Student: Which surface of the target, an EthD domain-containing protein from Helotiales, does this antibody cover?

Target: MAPTTVTFLYPVVPVTSKPFNFEYYLATHMPWVQKSWSKFGLQKWEVMKLDPVGGYTTELIMHWESLEAFRKALEEDSVDIMADIPNFSTVSPVQIWGDVVGGN

Starting Fv: VH: QVQLVQSGAEVKKPGASVKVSCKASGYSSTILAIHWVRQAPGQGLEWMGRILVMYGITKYAPRLQDRVTMTRDTSTSTVYMELSSLRSEDTAVYYCASVYGDTMYWGQGTTVTVSS VL: DVVMTQSPLSLPVTLGQPASISCKSSQSLPESDSNNGFNWFQQRPGQSPRRLIYQVSNRSPGVPDRFSGSGSGTDFTLKISRVEAEDVGVYYCLQKLKTLYLFGQGTRLEIK

Folding the sequences together gives this model.
Amino acid sequence: MAPTTVTFLYPVVPVTSKPFNFEYYLATHMPWVQKSWSKFGLQKWEVMKLDPVGGYTTELIMHWESLEAFRKALEEDSVDIMADIPNFSTVSPVQIWGDVVGGN
Amino acid sequence: QVQLVQSGAEVKKPGASVKVSCKASGYSSTILAIHWVRQAPGQGLEWMGRILVMYGITKYAPRLQDRVTMTRDTSTSTVYMELSSLRSEDTAVYYCASVYGDTMYWGQGTTVTVSS
Amino acid sequence: DVVMTQSPLSLPVTLGQPASISCKSSQSLPESDSNNGFNWFQQRPGQSPRRLIYQVSNRSPGVPDRFSGSGSGTDFTLKISRVEAEDVGVYYCLQKLKTLYLFGQGTRLEIK
Repeated sequence: MAPTTVTFLYPVVPVTSKPFNFEYYLATHMPWVQKSWSKFGLQKWEVMKLDPVGGYTTELIMHWESLEAFRKALEEDSVDIMADIPNFSTVSPVQIWGDVVGGN
Repeated sequence: QVQLVQSGAEVKKPGASVKVSCKASGYSSTILAIHWVRQAPGQGLEWMGRILVMYGITKYAPRLQDRVTMTRDTSTSTVYMELSSLRSEDTAVYYCASVYGDTMYWGQGTTVTVSS
Repeated sequence: DVVMTQSPLSLPVTLGQPASISCKSSQSLPESDSNNGFNWFQQRPGQSPRRLIYQVSNRSPGVPDRFSGSGSGTDFTLKISRVEAEDVGVYYCLQKLKTLYLFGQGTRLEIK
């Protein structure tokens, strides 16, 4: 099974909306994600504060043992994690994923 | 703000199937989990299962898993619950529900009556 | 099989007095299921249910602070410090057990 990355991209929001809450995300949400999903094969995650000129403010990259591992985590323990998104973002992320086909 | 709007009441005979829809609106709904909960007349709440809308991943209550199917159409932000081999005991109000943030949203309920 | 059992099933209360509803799990549950996945719901006559309490003790938005939840392990309690007329209805506990969700049988609260 090929290693898989799963990426969540959070779009830029209007100035009248709350900005992405990095403090909550890194102190509360991501530790919860790690605790819940490591047993299913989440190997590493990285959070980036993005230059908004590209249309996004925040990127989460997750490194999974496989796509099947990610699907298992979704099936077993995702409802509350996904429901937490409004506590740090006023918009839903764009989600993209794929098998790693190269690297160093 | 999320709103959940369900399809209208249904009358069915034993042995038939029913398919109830739940349309989410007012926010991007693809990340939602939609739960289905039913309530027979004068009875308590029974969780039937849930579907992760974006992925189509389902989990069903063991009592119902042989008869319930949940599907979705992400382009219309609609989920469907189908219950087959209906019995009189399946007469109930069927609700869809979803949690987003610290708020839980409920559909208005769909009455399904199974009578011979 | 895990069963959530509420007591009392019927709860007549004088207006302005406190009320307490118990919900007990038939089996000991893992901490992540018993404490983080425990909820209380209210269903007023003729209405859809609404969530009052999530994660044992957190009030949902718009829920008055006269409602409080507590408990751990197998034993959970919903308290109403001063019952008001609009509190009439049926109260349900809900326990998340891994990927499943289990409702208690309900407690009917009435003003006597």

Tutor: Mainly a helical stretch from F70 to P86, plus S92 and Q95. Those are target residues; the antibody's carry VH or VL, numbered sequentially along each chain. Structures and binding outcomes here are all computed predictions, not measurements. The parent is always the best design so far.

Student: VH S28 grazes S92, and VH G101 hydrogen-bonds to A83, backbone to backbone. Does VH S28N/G101D raise or lower binding?

Tutor: It lowers predicted binding. The asparagine hydrogen-bonds to S92, but the A83 bond and VH V99's packing disappear, probably outweighing that gain.

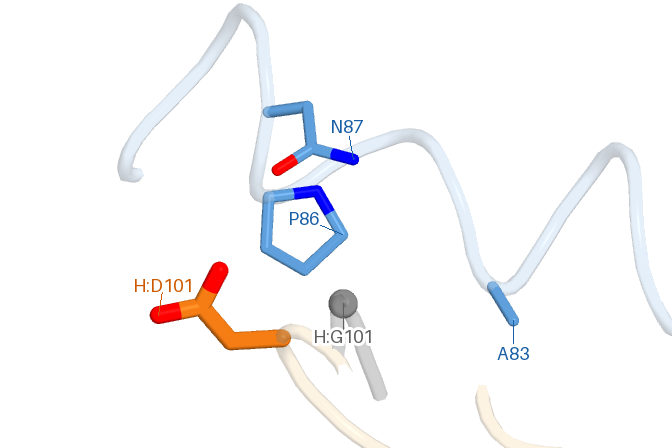
VH G101D near A83, P86 and N87, with the old side chain gray, the new orange and target residues blue. Each close-up shows one of several predicted models, with close polar atoms joined by dashes; the discussion ignores those that don't recur across predictions.

Student: VH I31 packs against I85 and S92; VL N35 has no stable contact. Does VH I31L/VL N35R gain or lose affinity?

Tutor: It gains predicted affinity and becomes the parent. Leucine meets hydrophobic M82, I85 and P93, while arginine hydrogen-bonds to Y24, lies against W32 and pairs with D84. Either could be responsible.

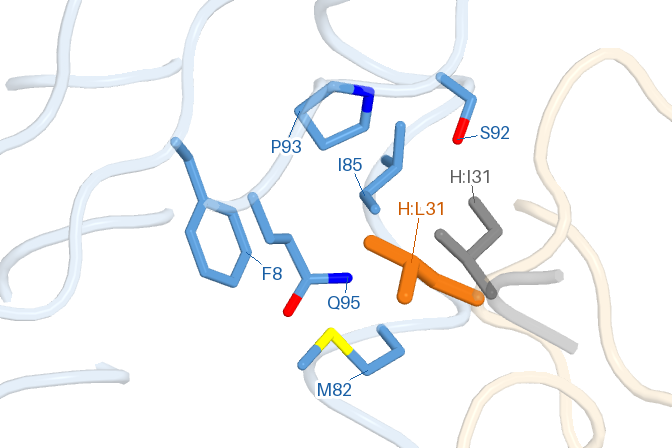
VH I31L beside F8, M82, I85 and P93.

Student: VH Y55 rests on L74 and Q95, hydrogen-bonding to the latter. Which binds more tightly, VH Y55N or the parent?

Tutor: The parent, by a wide predicted margin. Asparagine only brushes L74, apparently too short and polar to replace the ring.

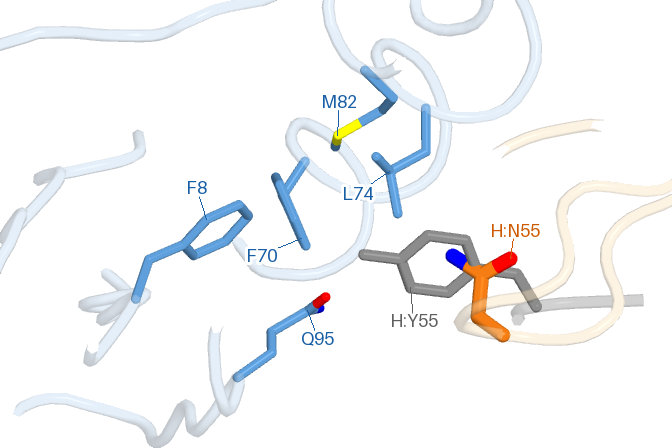
VH Y55N near L74 and Q95.

Student: VH T30 skims S92, VH Y55 holds L74 and Q95, and VL T99 touches E76. What does VH T30F/Y55I/VL T99K do?

Tutor: Predicted binding falls sharply. No reliable pose emerges, so contacts cannot explain it, though losing the tyrosine is a plausible contributor.

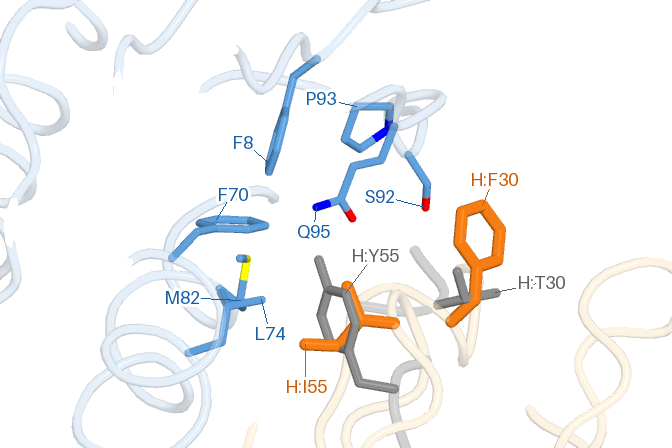
VH Y55I and T30F with L74, S92 and Q95.

Student: VH R50 bonds to E75's backbone and packs against V79; VL R35 contacts Y24, W32 and D84. How does affinity fare with VH R50E/VL R35N?

Tutor: The model shows a large loss. Both arginines' contacts essentially vanish, although VH K59 picks up E75's backbone. Removing two positive charges and adding a negative one probably suits this acidic surface poorly.

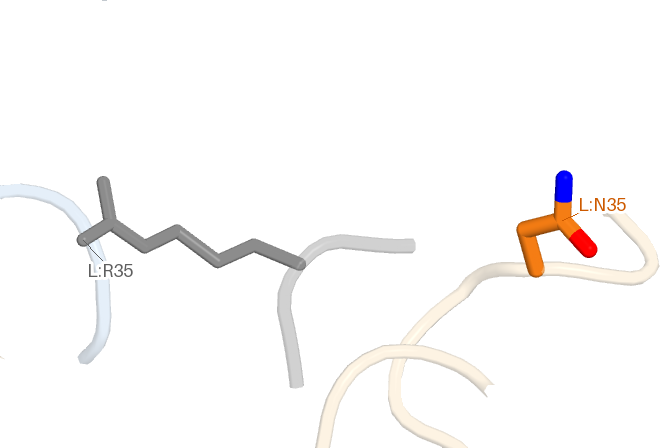
VL R35N, with the old binder overlaid on the new pose and no target residue close enough to draw.

Student: VH G101 bonds to A83, and VL K96 forms salt bridges with D77 and D80. Which is tighter, VH G101V/VL K96R or the parent?

Tutor: The parent, in the prediction. The pose shifts: valine meets P86, T90 and V91 without the A83 bond, and arginine touches V79 but bridges only D80. Neither mutation can be blamed alone.

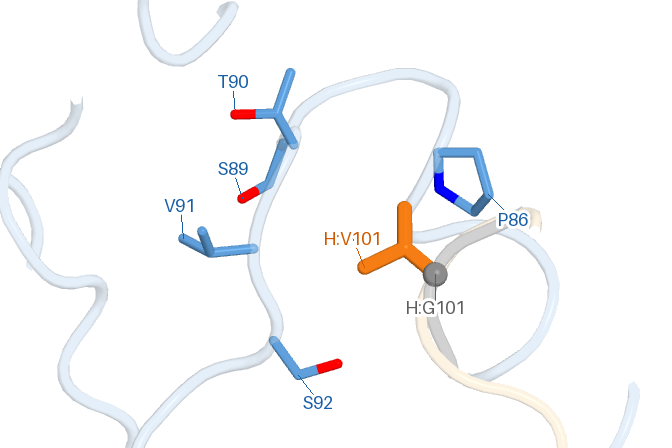
VH G101V near P86, T90 and V91, with the old binder overlaid on the new pose.

Student: VH L31 sits against M82, I85 and P93. Does VH L31F raise, lower or preserve binding?

Tutor: It raises predicted binding and is carried forward. Phenylalanine keeps those partners and reaches F8, while VH T30 gains a hydrogen bond to S92. The larger ring likely fills this hydrophobic patch better.

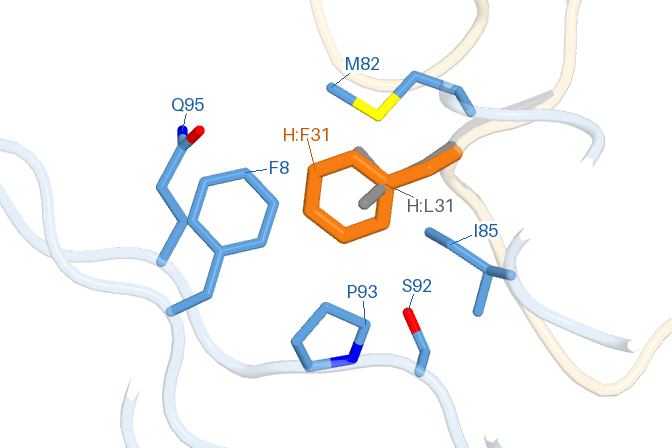
VH L31F among F8, M82, I85 and P93.

Student: Back at VH Y55, on L74 and Q95, does Y55M gain or lose affinity?

Tutor: It loses predicted affinity. Methionine contacts F70, R71, L74 and W97, but Q95 is released and the bonds around S92 rearrange. Hydrophobic contact alone seems unable to replace a ring with a hydroxyl.

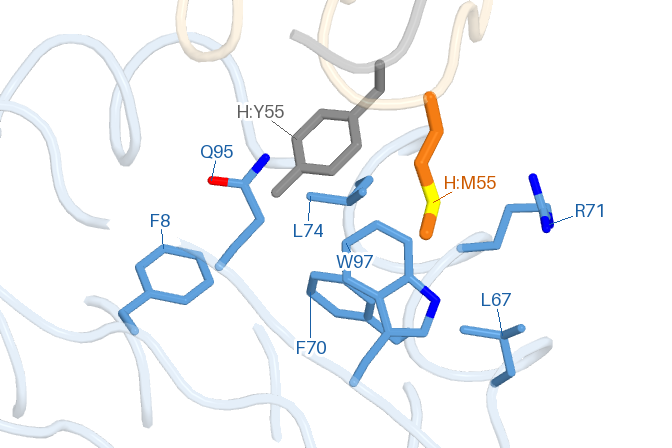
VH Y55M with F70, R71, L74, Q95 and W97.

Student: VH G101 bonds to A83, and VL S34 to D80. How does VH G101K/VL S34A compare with the parent?

Tutor: It is predicted to bind less tightly. Lysine rests on P86, alanine finds no lasting partner, and both hydrogen bonds go. Either loss could matter.

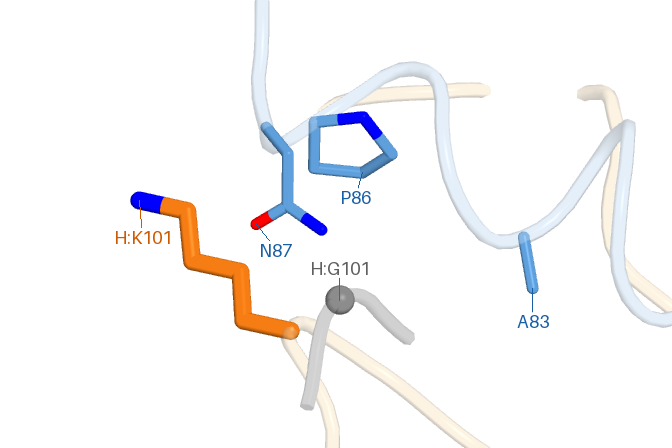
VH G101K near A83, P86 and N87.

Student: VH F31 covers F8, M82, I85 and P93; VL D33 bonds to W32 through its backbone and pairs with K39. What does VH F31D/VL D33L do to binding?

Tutor: It lowers it in the model. Aspartate contacts I85 and hydrogen-bonds to S92, leaving the other hydrophobic partners behind, while leucine loses W32 and K39. Both probably cost something.

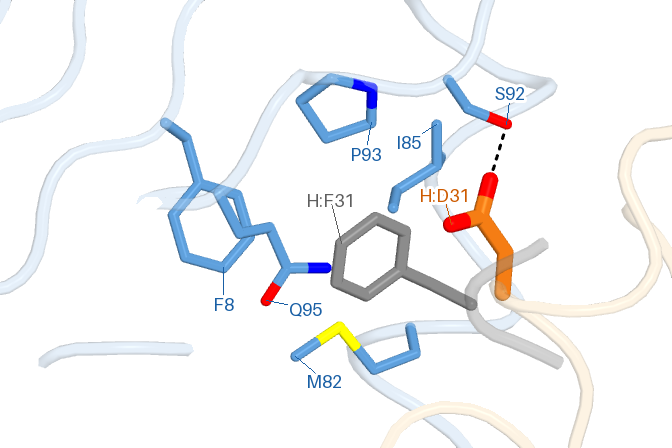
VH F31D with F8, M82, I85, S92 and P93.

Student: VH S29 lies against I85 and S92, and VL R35 now just against W32. Does VH S29G/VL R35Y gain affinity or lose it?

Tutor: A loss is predicted. Tyrosine keeps W32, but glycine scarcely reaches S92, and neighbouring VH S28 and T30 lose their bonds to it. Glycine may loosen that loop.

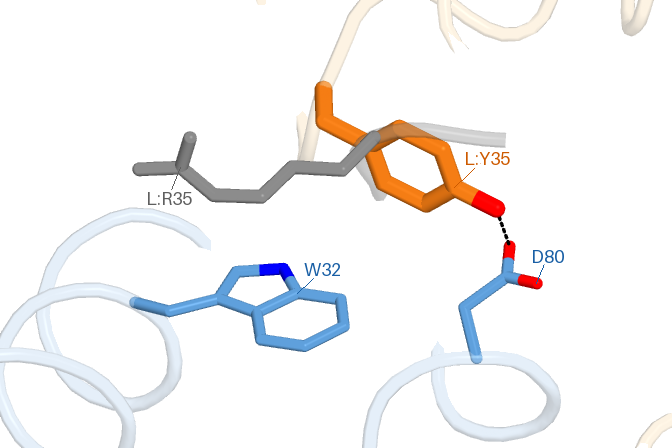
VL R35Y near W32 and D80.

Student: Neither VH L32 nor VH M54 has a stable contact. Which binds more tightly, VH L32Y/M54Y or the parent?

Tutor: The mutant, by prediction, so it takes over. Yet VH Y32 only grazes M82, VH Y54 makes no lasting contact, and VH R50 leaves V79. The contacts don't explain this gain.

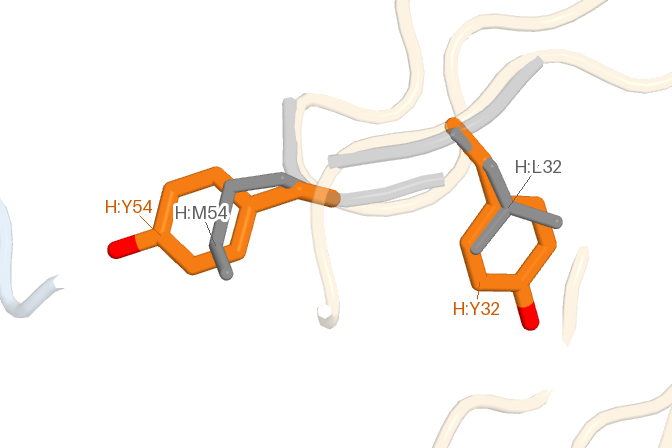
VH L32Y and M54Y, with no target residue close enough to draw.

Student: VH V99 touches A83, VL K96 pairs with D77, and VL T99 meets E76. How does VH V99P/VL K96R/T99G affect binding?

Tutor: It raises predicted binding, and all three stay. Proline covers V79 and A83, arginine bridges both D77 and D80, and glycine bonds to E76, backbone to backbone. VL S32 gains K39, while VL R35 leaves W32. A closer fit along the helix seems likely, but the credit cannot be divided.

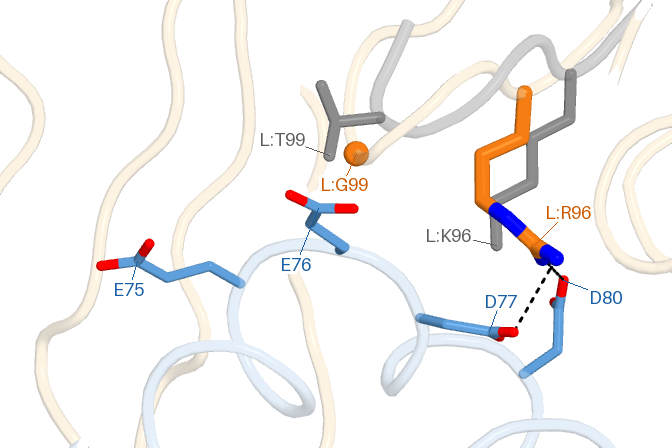
VL K96R and T99G beside E76, D77 and D80.

Student: VL S32 hydrogen-bonds to K39. Does VL S32K gain or lose affinity?

Tutor: Neither; predicted affinity is about level, and the parent stays. Lysine makes no stable contact, suggesting the K39 bond is dispensable.

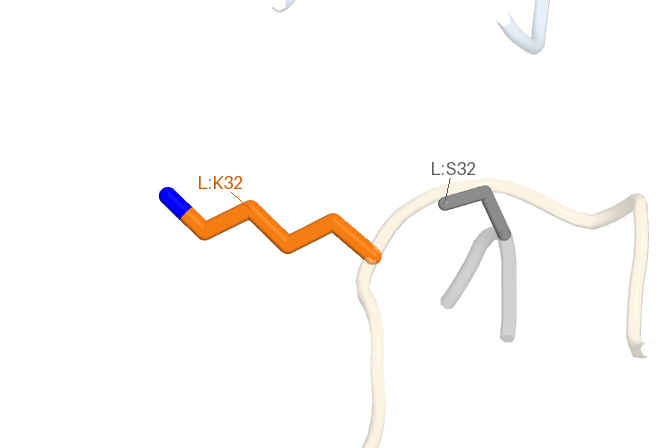
VL S32K, with the old binder overlaid on the new pose and no target residue close enough to draw.

Student: VL R35 now lacks a partner, and VL G99 bonds to E76's backbone. Which is tighter, VL R35N/G99D or the parent?

Tutor: They look equivalent in the model, so the parent remains. Asparagine also goes unpartnered. Aspartate keeps the E76 bond and adds hydrogen bonds to S78 and V79, perhaps offset by repulsion from nearby D77.

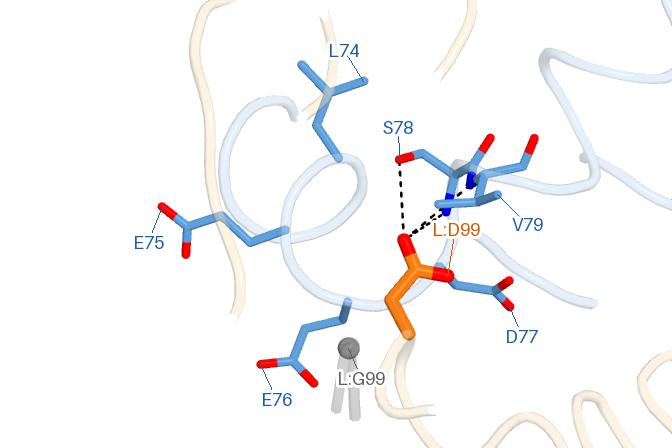
VL G99D with E76, D77, S78 and V79.

Student: VH S28, VH G101 and VL G99 make backbone bonds to S92, A83 and E76, respectively. What does VH S28T/G101F/VL G99Y do?

Tutor: It lowers predicted binding. Threonine and phenylalanine keep their bonds, the latter adding P86 and N87 contacts, but tyrosine merely rests on E76. VL R96 loses D80 and VH D102 loses N87, so the added bulk may disturb its neighbours.

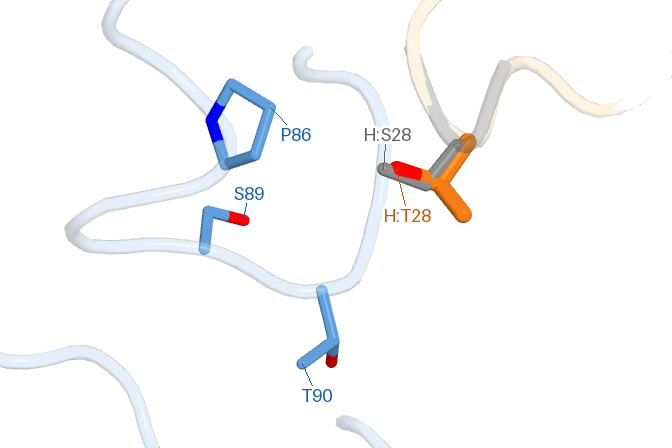
VH S28T near P86, S89 and T90.

Student: Which design comes out best?

Tutor: The one with VH I31F/L32Y/M54Y/V99P and VL N35R/K96R/T99G, predicted to bind far better than the start, with a confidently modelled interface.

Its sequence: VH: QVQLVQSGAEVKKPGASVKVSCKASGYSSTFYAIHWVRQAPGQGLEWMGRILVYYGITKYAPRLQDRVTMTRDTSTSTVYMELSSLRSEDTAVYYCASPYGDTMYWGQGTTVTVSS VL: DVVMTQSPLSLPVTLGQPASISCKSSQSLPESDSRNGFNWFQQRPGQSPRRLIYQVSNRSPGVPDRFSGSGSGTDFTLKISRVEAEDVGVYYCLQRLKGLYLFGQGTRLEIK

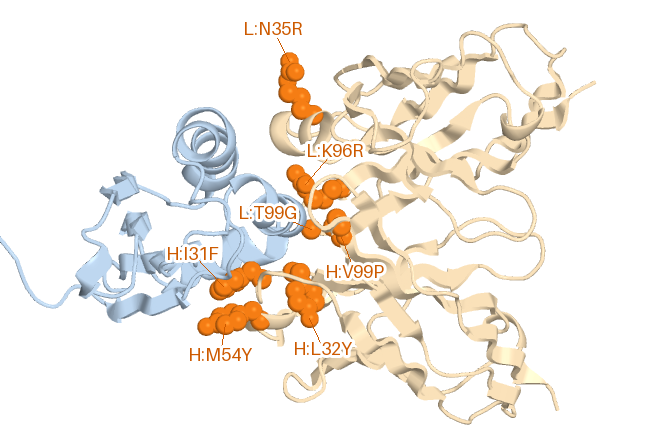
The final complex, target pale blue and binder pale orange, with side chains that differ from the start as orange spheres.

Student: So what does this target want?

Tutor: Single mutations give the clearest lessons: the predictions favor phenylalanine at VH 31, against F8, M82, I85 and P93, and tyrosine at VH 55, against L74 and Q95. Combined mutations point, less firmly, to arginines at VH 50 and VL 96 facing the acidic helix, proline at VH 99 over V79 and A83, and glycine at VH 101 for the A83 backbone bond. VL 99 accepts glycine or aspartate beside E76.

They also favor keeping the VH 28–30 loop bonded to S92. Avoid small polar residues at VH 31 and 55, a negative charge at VH 50, and bulk at VH 101, although every replacement of that glycine comes with other mutations.